# Side-chain requirements for a minibinder against an ArsR family regulator

An arginine on a β-strand, long, flexible and positively charged, is the most distinctive residue of the site examined here. It belongs to the target, an ArsR family transcriptional regulator from Thermodesulfobacteriota, and lies just before a loop and a short run of hydrophobic residues. The binder is a helical miniprotein of 76 residues. All structures and binding outcomes described here are computer predictions, and none is measured.

Target sequence: MDNDHLQRAAFLAKSLSDGNRLRILLLISASKKSVSAIVEALDLSQPLVSHHLKELKRSLLVKVEREGPFIYYELADTRILDVLRTLGEVATDLLSTRRTF

Starting binder sequence: MLSKRERAKIDFRAFKERVEAYIRRNASRSEAERKKNRRIILLASEFDQGMDEVDEENAAEYSVESIEYILRKLFQ

The two are predicted to dock like this:
């Protein structure tokens, strides 16, 4: 893995560092969704959802489809779901070694 | 100097404000009408945000298309 590959991975990882962005990625994985559908499904404000969609678009994780005045968001590459699953499994395993009183 | 997108956003937001005022003046008719009006307000906000997703050259056309859609729903 060369340095350019690592830099691209770091760029992508930065976009994944927000729980609401992860919730959006999982939600749109089943089907493309409008801002309003995401707002309703996740109970977030429209300005917050719009902000996160802008970040996800900048990171190339989502792509946009226009149908008249309607704008829909969908996953650009479904392999991100495998990345999220593995990341969650690792996090769960690491946290399970935590001791409680 | 305003970009084409910024000018289209200003024009659309002025339109959106007039729609909201119209709806307020005509509120409380029926539950169906109130539900339709809430949906129209949400669509207007969605289209305002959608302006960021179109190319600069298409911003005026998108604004017009969005206005036409809202008017059709409001007065259908």
């Amino acid at each position: 893995m060369d340095n350019d590959h690592l830099q691209r991975a770091a760029f992508l990882a930065k976009s994944l560092s927000d729980g609401n962005r992860l919730r959006i990625l999982l939600l749109i994985s089943a089907s493309k969704k409008s801002v309003s559908a995401i707002v309703e499904a996740l109970d977030l404000s429209q300005p917050l959802v719009s902000h996160h969609l802008k970040e996800l678009k900048r990171s190339l994780l989502v792509k946009v489809e226009r149908e008249g005045p309607f704008i829909y968001y969908e996953l650009a590459d479904t392999r991100i779901l495998d990345v999220l699953r593995t990341l969650g499994e690792v996090a769960t395993d690491l946290l399970s070694t935590r001791r409680t009183f | 100097m305003l970009s084409k997108r910024e000018r289209a956003k200003i024009d659309f937001r002025a339109f959106k404000e007039r729609v909201e005022a119209y709806i307020r003046r005509n509120a409380s008719r029926s539950e169906a009408e109130r539900k339709k009006n809430r949906r129209i307000i949400l669509l207007a906000s969605e289209f305002d945000q959608g302006m960021d997703e179109v190319d600069e050259e298409n911003a005026a056309e998108y604004s017009v298309e969005s206005i036409e859609y809202i008017l059709r729903k409001l007065f259908q």

The starting binder meets the target mainly through its second and third helices. Its Glu61 and Glu65 form salt bridges with that arginine, target Arg66, while its Val54 and Tyr62 pack against the same residue. Binder Leu43, Phe47 and Tyr69 together cover target Pro69 and Phe70. Binder Glu46 hydrogen-bonds to target Ser36, and binder Glu53 lies against target Lys57, Val64, Ile71 and Tyr73. Each design below is built on the running best and compared with it.

## 1. Q49E

With Q49E, the design scores above the starting binder. Gln49, on the binder's second helix, only grazes target Val35, Gln46 and Ser50, whereas the glutamate hydrogen-bonds to Ser50. The side chains are nearly the same size, but a carboxylate is a stronger acceptor for a hydroxyl than an amide is, which may turn a loose approach into a defined contact. This design becomes the running best.

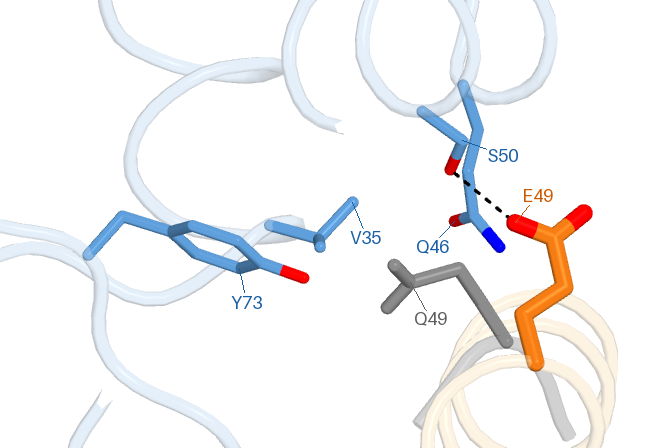
Q49E beside target Val35, Gln46, Ser50 and Tyr73, with the old side chain in gray, the new one in orange and target residues in blue. Each close-up shows one of several predicted models, with close polar atoms joined by dashes; the description keeps to bonds found in a majority of the models.

## 2. S66A

S66A is predicted to be tolerated, scoring about level with the running best. Binder Ser66, on the third helix, makes only glancing contact with target Pro69, and alanine does the same. The hydroxyl appears to contribute little to the interface. The edit is not carried forward.

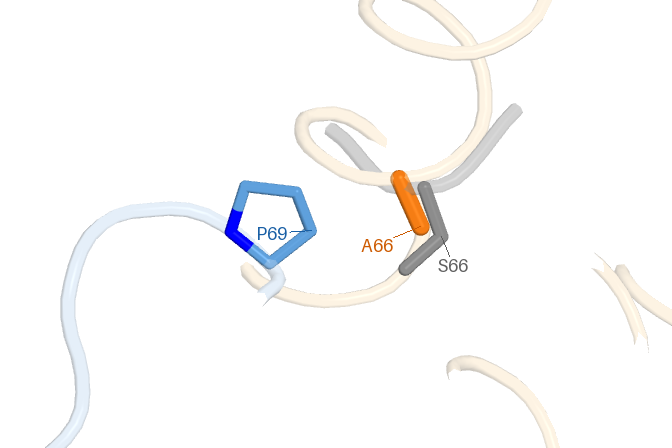
S66A shown with target Pro69.

## 3. F47W

F47W underperforms in silico by a wide margin. Phe47, on the binder's second helix, rests against target Pro69 and Phe70, where its flat ring suits both the proline ring and the aromatic neighbour. With tryptophan, the binder cannot be placed reliably on the target. Aromatic character is preserved, so the likely difficulty is an indole too large for the space. Phenylalanine stays.

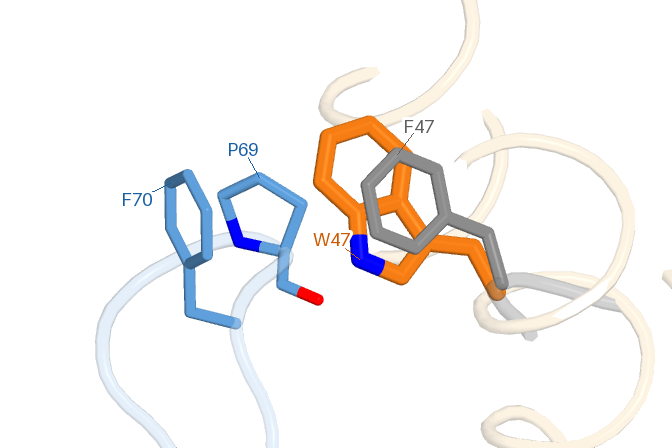
F47W shown with target Pro69 and Phe70.

## 4. L42T

The L42T design scores below the running best. Leu42, on the binder's second helix, makes a backbone hydrogen bond to target Gln46; the threonine lacks this bond and merely brushes target Ser36. Binder Glu49 gains contact with target Gln46, and binder Glu53 with target Val64, but binder Glu46 loses its packing on target Val35 and Ser36 and its bond to the Ser36 backbone.

Threonine is β-branched and less suited to a helix than leucine. A small shift of the helix could explain why a side-chain edit disturbs both a backbone bond and the residue one turn away. Leucine is kept.

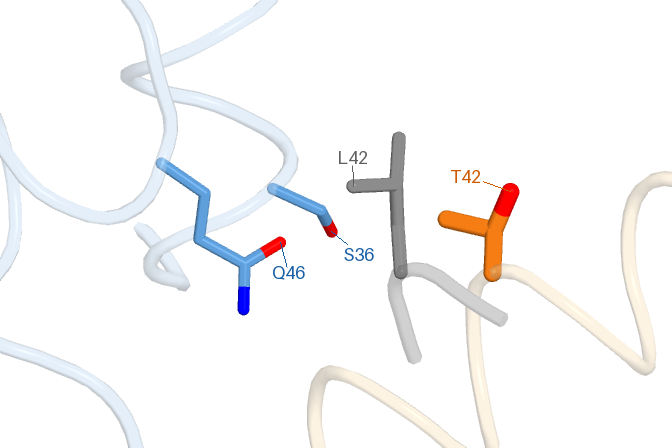
L42T shown with target Ser36 and Gln46.

## 5. N58Q

N58Q scores about the same as the running best. Asn58, on the binder's third helix, sits at the fringe of target Arg66, and glutamine, the same amide on a longer stem, engages it no more closely. The extra reach brings no evident benefit, and asparagine remains.

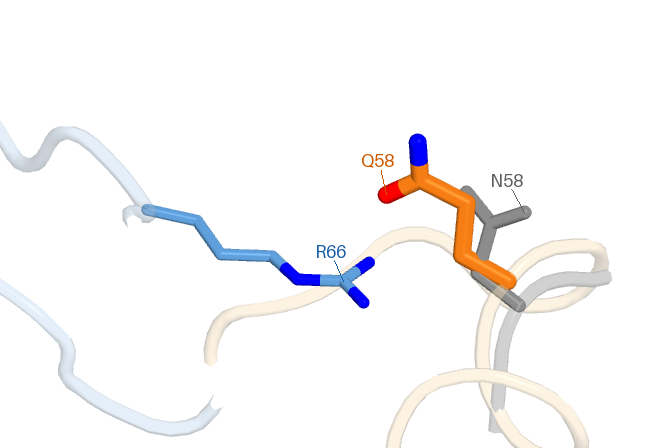
N58Q shown with target Arg66.

## 6. E46R

E46R is predicted to be severely damaging. Glu46, on the binder's second helix, packs against target Val35 and Ser36 and hydrogen-bonds to both the side chain and the backbone of Ser36. The arginine variant has no dependable binding pose.

These target residues lie at the beginning of a helix, where exposed backbone NH groups typically welcome a negative charge. Arginine is longer, positive and a hydrogen-bond donor, so it probably cannot take over the carboxylate's role. The edit is discarded.

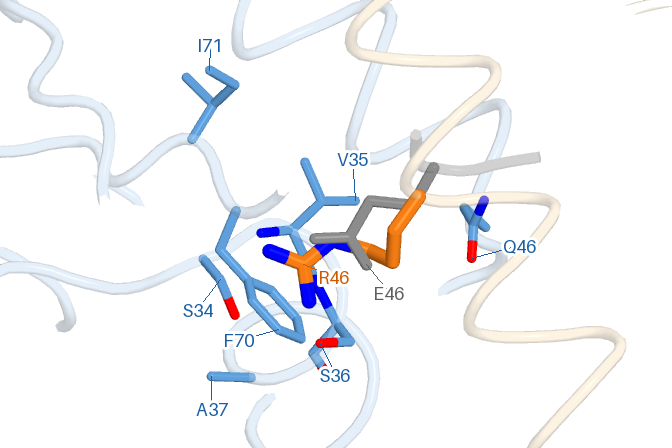
E46R laid onto the earlier design's pose, near target Ser34, Val35, Ser36, Gln46 and Phe70.

## 7. E65W

With E65W, the design falls far below the running best in its predicted score. Glu65, on the binder's third helix, forms a salt bridge with target Arg66 and packs on target Gly68. Tryptophan keeps neither contact and only skims target Pro69. Binder Glu61 also loses its salt bridge to the arginine, a loss that new packing between binder Leu42 and target Gln46 does not offset. Both the missing charge and the added bulk may contribute, and the glutamate is retained.

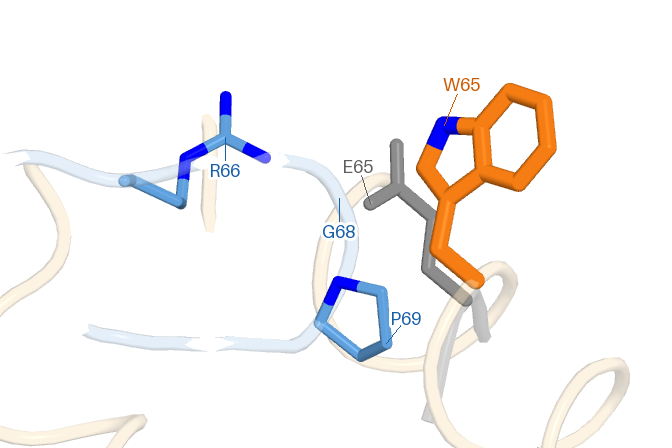
E65W shown with target Arg66, Gly68 and Pro69.

## 8. V54I

V54I is predicted to be tolerated, with no clear gain or loss. Val54 lies in the loop between the binder's second and third helices and, in the running best, touches target Arg66 and Ile71 only lightly. Isoleucine does likewise, so its extra carbon seems to find nothing to fill. The running best is unchanged.

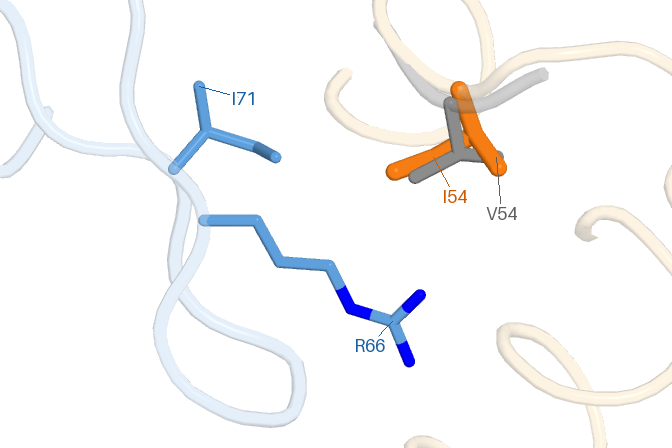
V54I shown with target Arg66 and Ile71.

## 9. Y69R

Y69R underperforms heavily in silico. Tyr69, on the binder's third helix, lies against target Pro69 and Phe70, the patch also covered by binder Phe47. With arginine, no convincing complex is predicted. A flexible, charged side chain is presumably a poor substitute for a rigid ring on this nonpolar surface. Tyrosine stays.

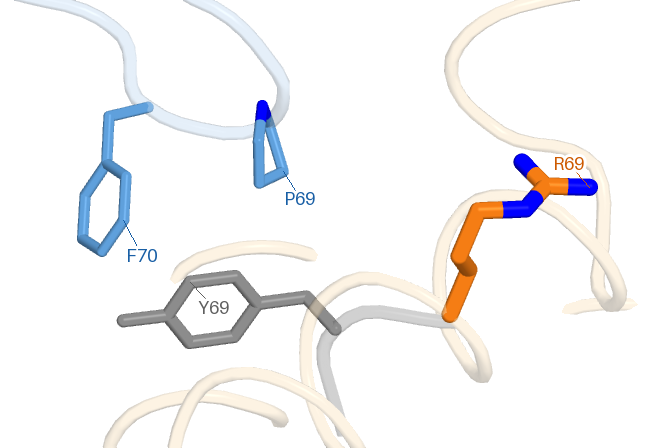
Y69R laid onto the earlier design's pose, with target Pro69 and Phe70.

## 10. E46L

The E46L design scores far below the running best. Leucine could in principle supply nonpolar packing against target Val35, but its side chain cannot reproduce the hydrogen bonds that binder Glu46 makes with target Ser36. As with arginine, the binder's placement becomes uncertain. Since a neutral and a positive replacement both fare badly, the common cause is probably the loss of the carboxylate, and Glu46 is kept.

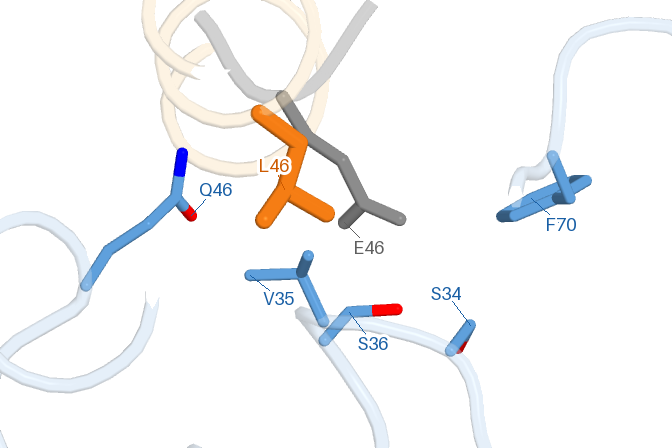
E46L laid onto the earlier design's pose, near target Ser34, Val35, Ser36, Gln46 and Phe70.

## 11. E65G

E65G is predicted to be highly damaging. Where binder Glu65 pairs with target Arg66 and packs on target Gly68, glycine makes no consistent contact at all. Glycine may also loosen the helix. Read alongside E65W, however, the result suggests that bulk alone is not the problem at this position: both the largest and the smallest residue forfeit the salt bridge. The edit is not adopted.

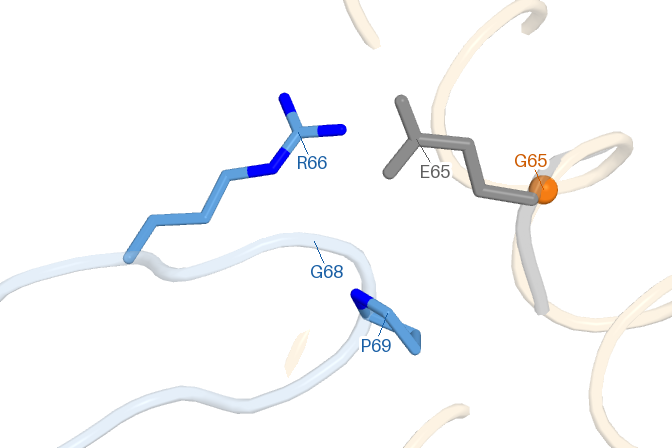
E65G shown with target Arg66, Gly68 and Pro69.

## 12. G50Y

With G50Y, the design underperforms drastically in silico. Gly50, on the binder's second helix, has only marginal contact with target Ile71, yet putting tyrosine there leaves the complex without a trustworthy pose. The glycine probably lets the helix approach the target closely, with no room for a large ring. A position with little contact is therefore not necessarily free to vary. Glycine remains.

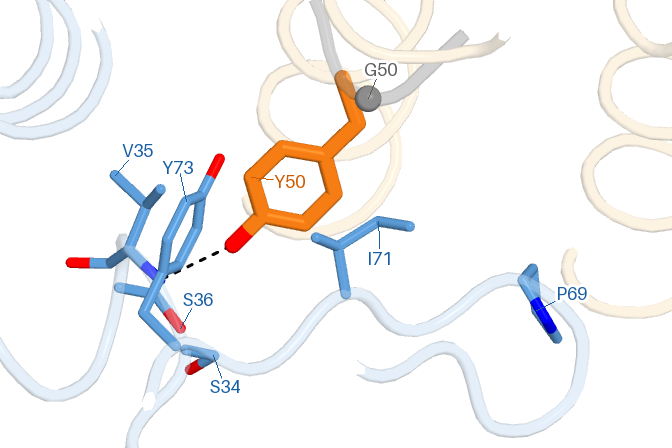
G50Y shown with target Val35, Ser36, Pro69, Ile71 and Tyr73.

## 13. Y62M

Y62M outperforms the running best in silico. Tyr62, on the binder's third helix, packs on target Arg66 and Pro69 and hydrogen-bonds to the Pro69 backbone. Methionine gives up that bond, keeps the packing and also reaches target Ile71. Elsewhere, binder Val54 packs on target Arg66, binder Asn58 hydrogen-bonds to it, and binder Leu42 packs on target Gln46, while binder Glu53 loses its packing on target Lys57.

A slender, flexible side chain plausibly fits among these residues better than a rigid ring, letting its neighbours settle closer. The edit is carried forward, making Q49E/Y62M the running best.

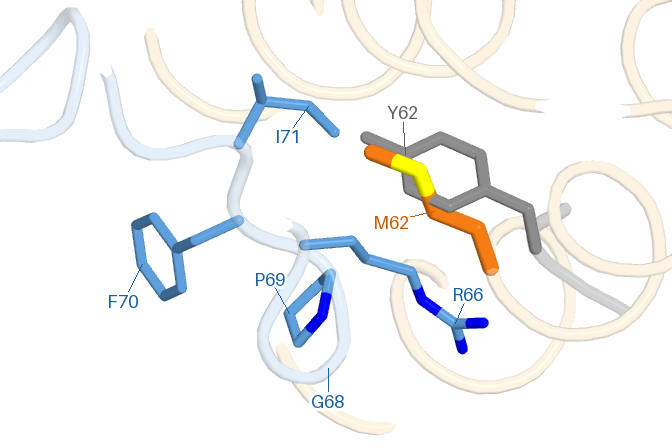
Y62M shown with target Arg66, Gly68, Pro69, Phe70 and Ile71.

## 14. F47M

F47M is predicted to be very damaging. Binder Phe47 covers both target Pro69 and Phe70, but methionine holds only the proline. Binder Leu42 loses its contacts with target Gln46, and binder Glu53 loses its packing on target Ile71, although it gains a backbone hydrogen bond with target Lys57. Together with F47W, this suggests that the position needs the particular size and shape of a phenyl ring, and that hydrophobicity is not enough. Phe47 is retained.

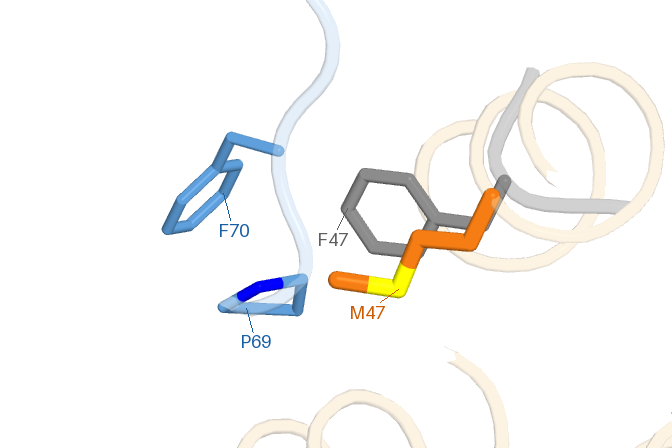
F47M shown with target Pro69 and Phe70.

## 15. E53L

The E53L design scores above the running best. Glu53, at the end of the binder's second helix, forms a salt bridge with target Lys57 and packs on target Ile71. Leucine gives up the salt bridge and packs on both residues. Lysine has a long hydrocarbon stem, which together with the isoleucine offers a nonpolar surface. Covering that surface may be worth more than an ion pair that must compete with water. Q49E/E53L/Y62M becomes the running best.

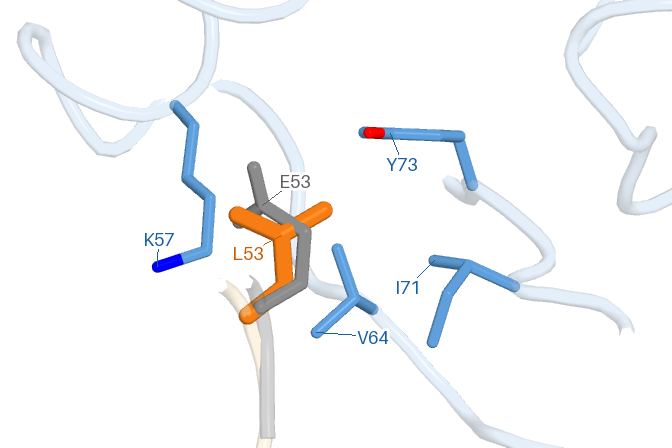
E53L shown with target Lys57, Val64, Ile71 and Tyr73.

## 16. M62Y

M62Y, which restores the original tyrosine, scores far below the running best. Binder Tyr62 regains its hydrogen bond to the backbone of target Pro69 and still packs on Arg66 and Pro69, but lacks methionine's contact with target Ile71. Binder Asn58 no longer bonds to target Arg66, and binder Glu46 loses its bond to the backbone of target Val35 and its packing on target Ser36.

The preference for methionine thus holds with either glutamate or leucine at binder position 53, supporting the inference that fit matters more here than the hydrogen bond. Met62 stays.

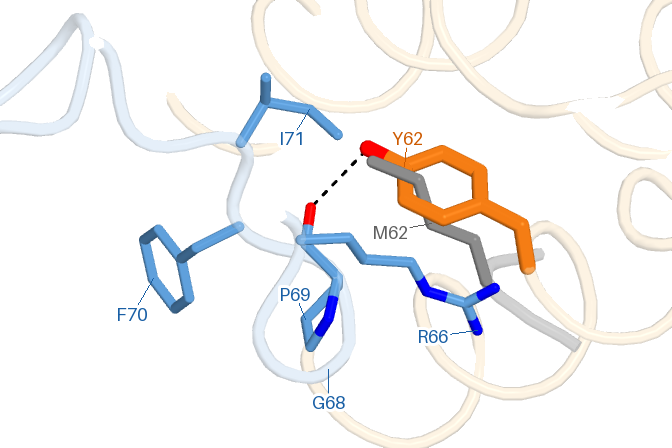
M62Y shown with target Arg66, Gly68, Pro69, Phe70 and Ile71.

## 17. N58Y

N58Y underperforms in silico. In the running best, binder Asn58 both packs against target Arg66 and hydrogen-bonds to it, whereas tyrosine makes only slight contact. Aromatic rings can stack on arginine, but this one apparently does not, and the amide's bond is lost. The level result for N58Q came before that bond formed, so it leaves open whether glutamine would serve here. Asparagine is kept.

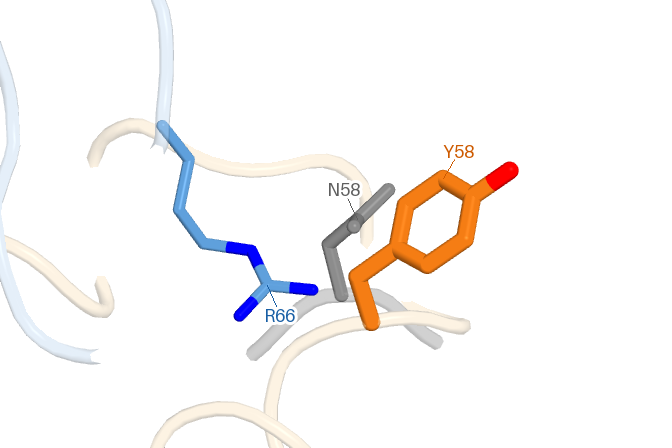
N58Y shown with target Arg66.

## The final design

The overall best is design 15, carrying Q49E/E53L/Y62M. It scores far above the starting binder, and its interface is predicted with confidence.

Final binder sequence: MLSKRERAKIDFRAFKERVEAYIRRNASRSEAERKKNRRIILLASEFDEGMDLVDEENAAEMSVESIEYILRKLFQ

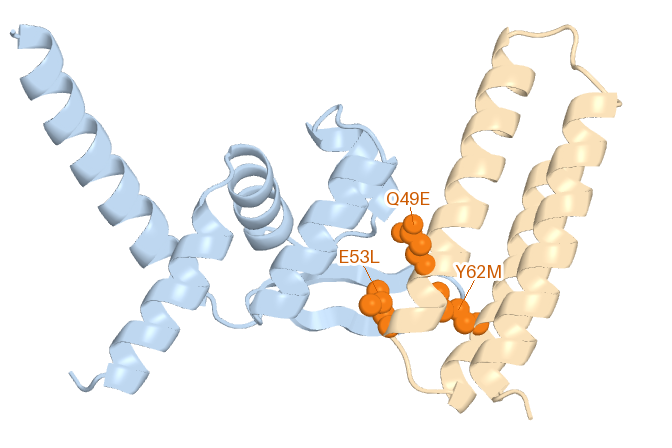
The whole final complex, with the target in pale blue, the binder in pale orange and the side chains that differ from the start as orange spheres.

## What the target wants from a binder

Around target Pro69 and Phe70, the predictions favor well-fitted aromatic rings: phenylalanine at binder position 47 and tyrosine at 69, accompanied by Leu43, which is not itself varied. Next to target Ile71, they favor aliphatic side chains, with methionine at binder position 62 and leucine at 53, even at the cost of a hydrogen bond or a salt bridge.

The polar parts of the site favor hydrogen-bond acceptors, mostly acidic ones. Binder Glu46 engages target Val35 and Ser36, and binder Glu49 bonds to target Ser50. Target Arg66 is surrounded by binder Glu65, the untested Glu61 and the amide of Asn58. Leucine is preferred to threonine at binder position 42, beside target Gln46, while conservative edits at binder positions 54 and 66 make little difference.

The predictions argue most strongly against removing the carboxylate at binder position 46 or 65, replacing the ring at 47 or 69, and crowding the interface with a large aromatic side chain at 50 or 62.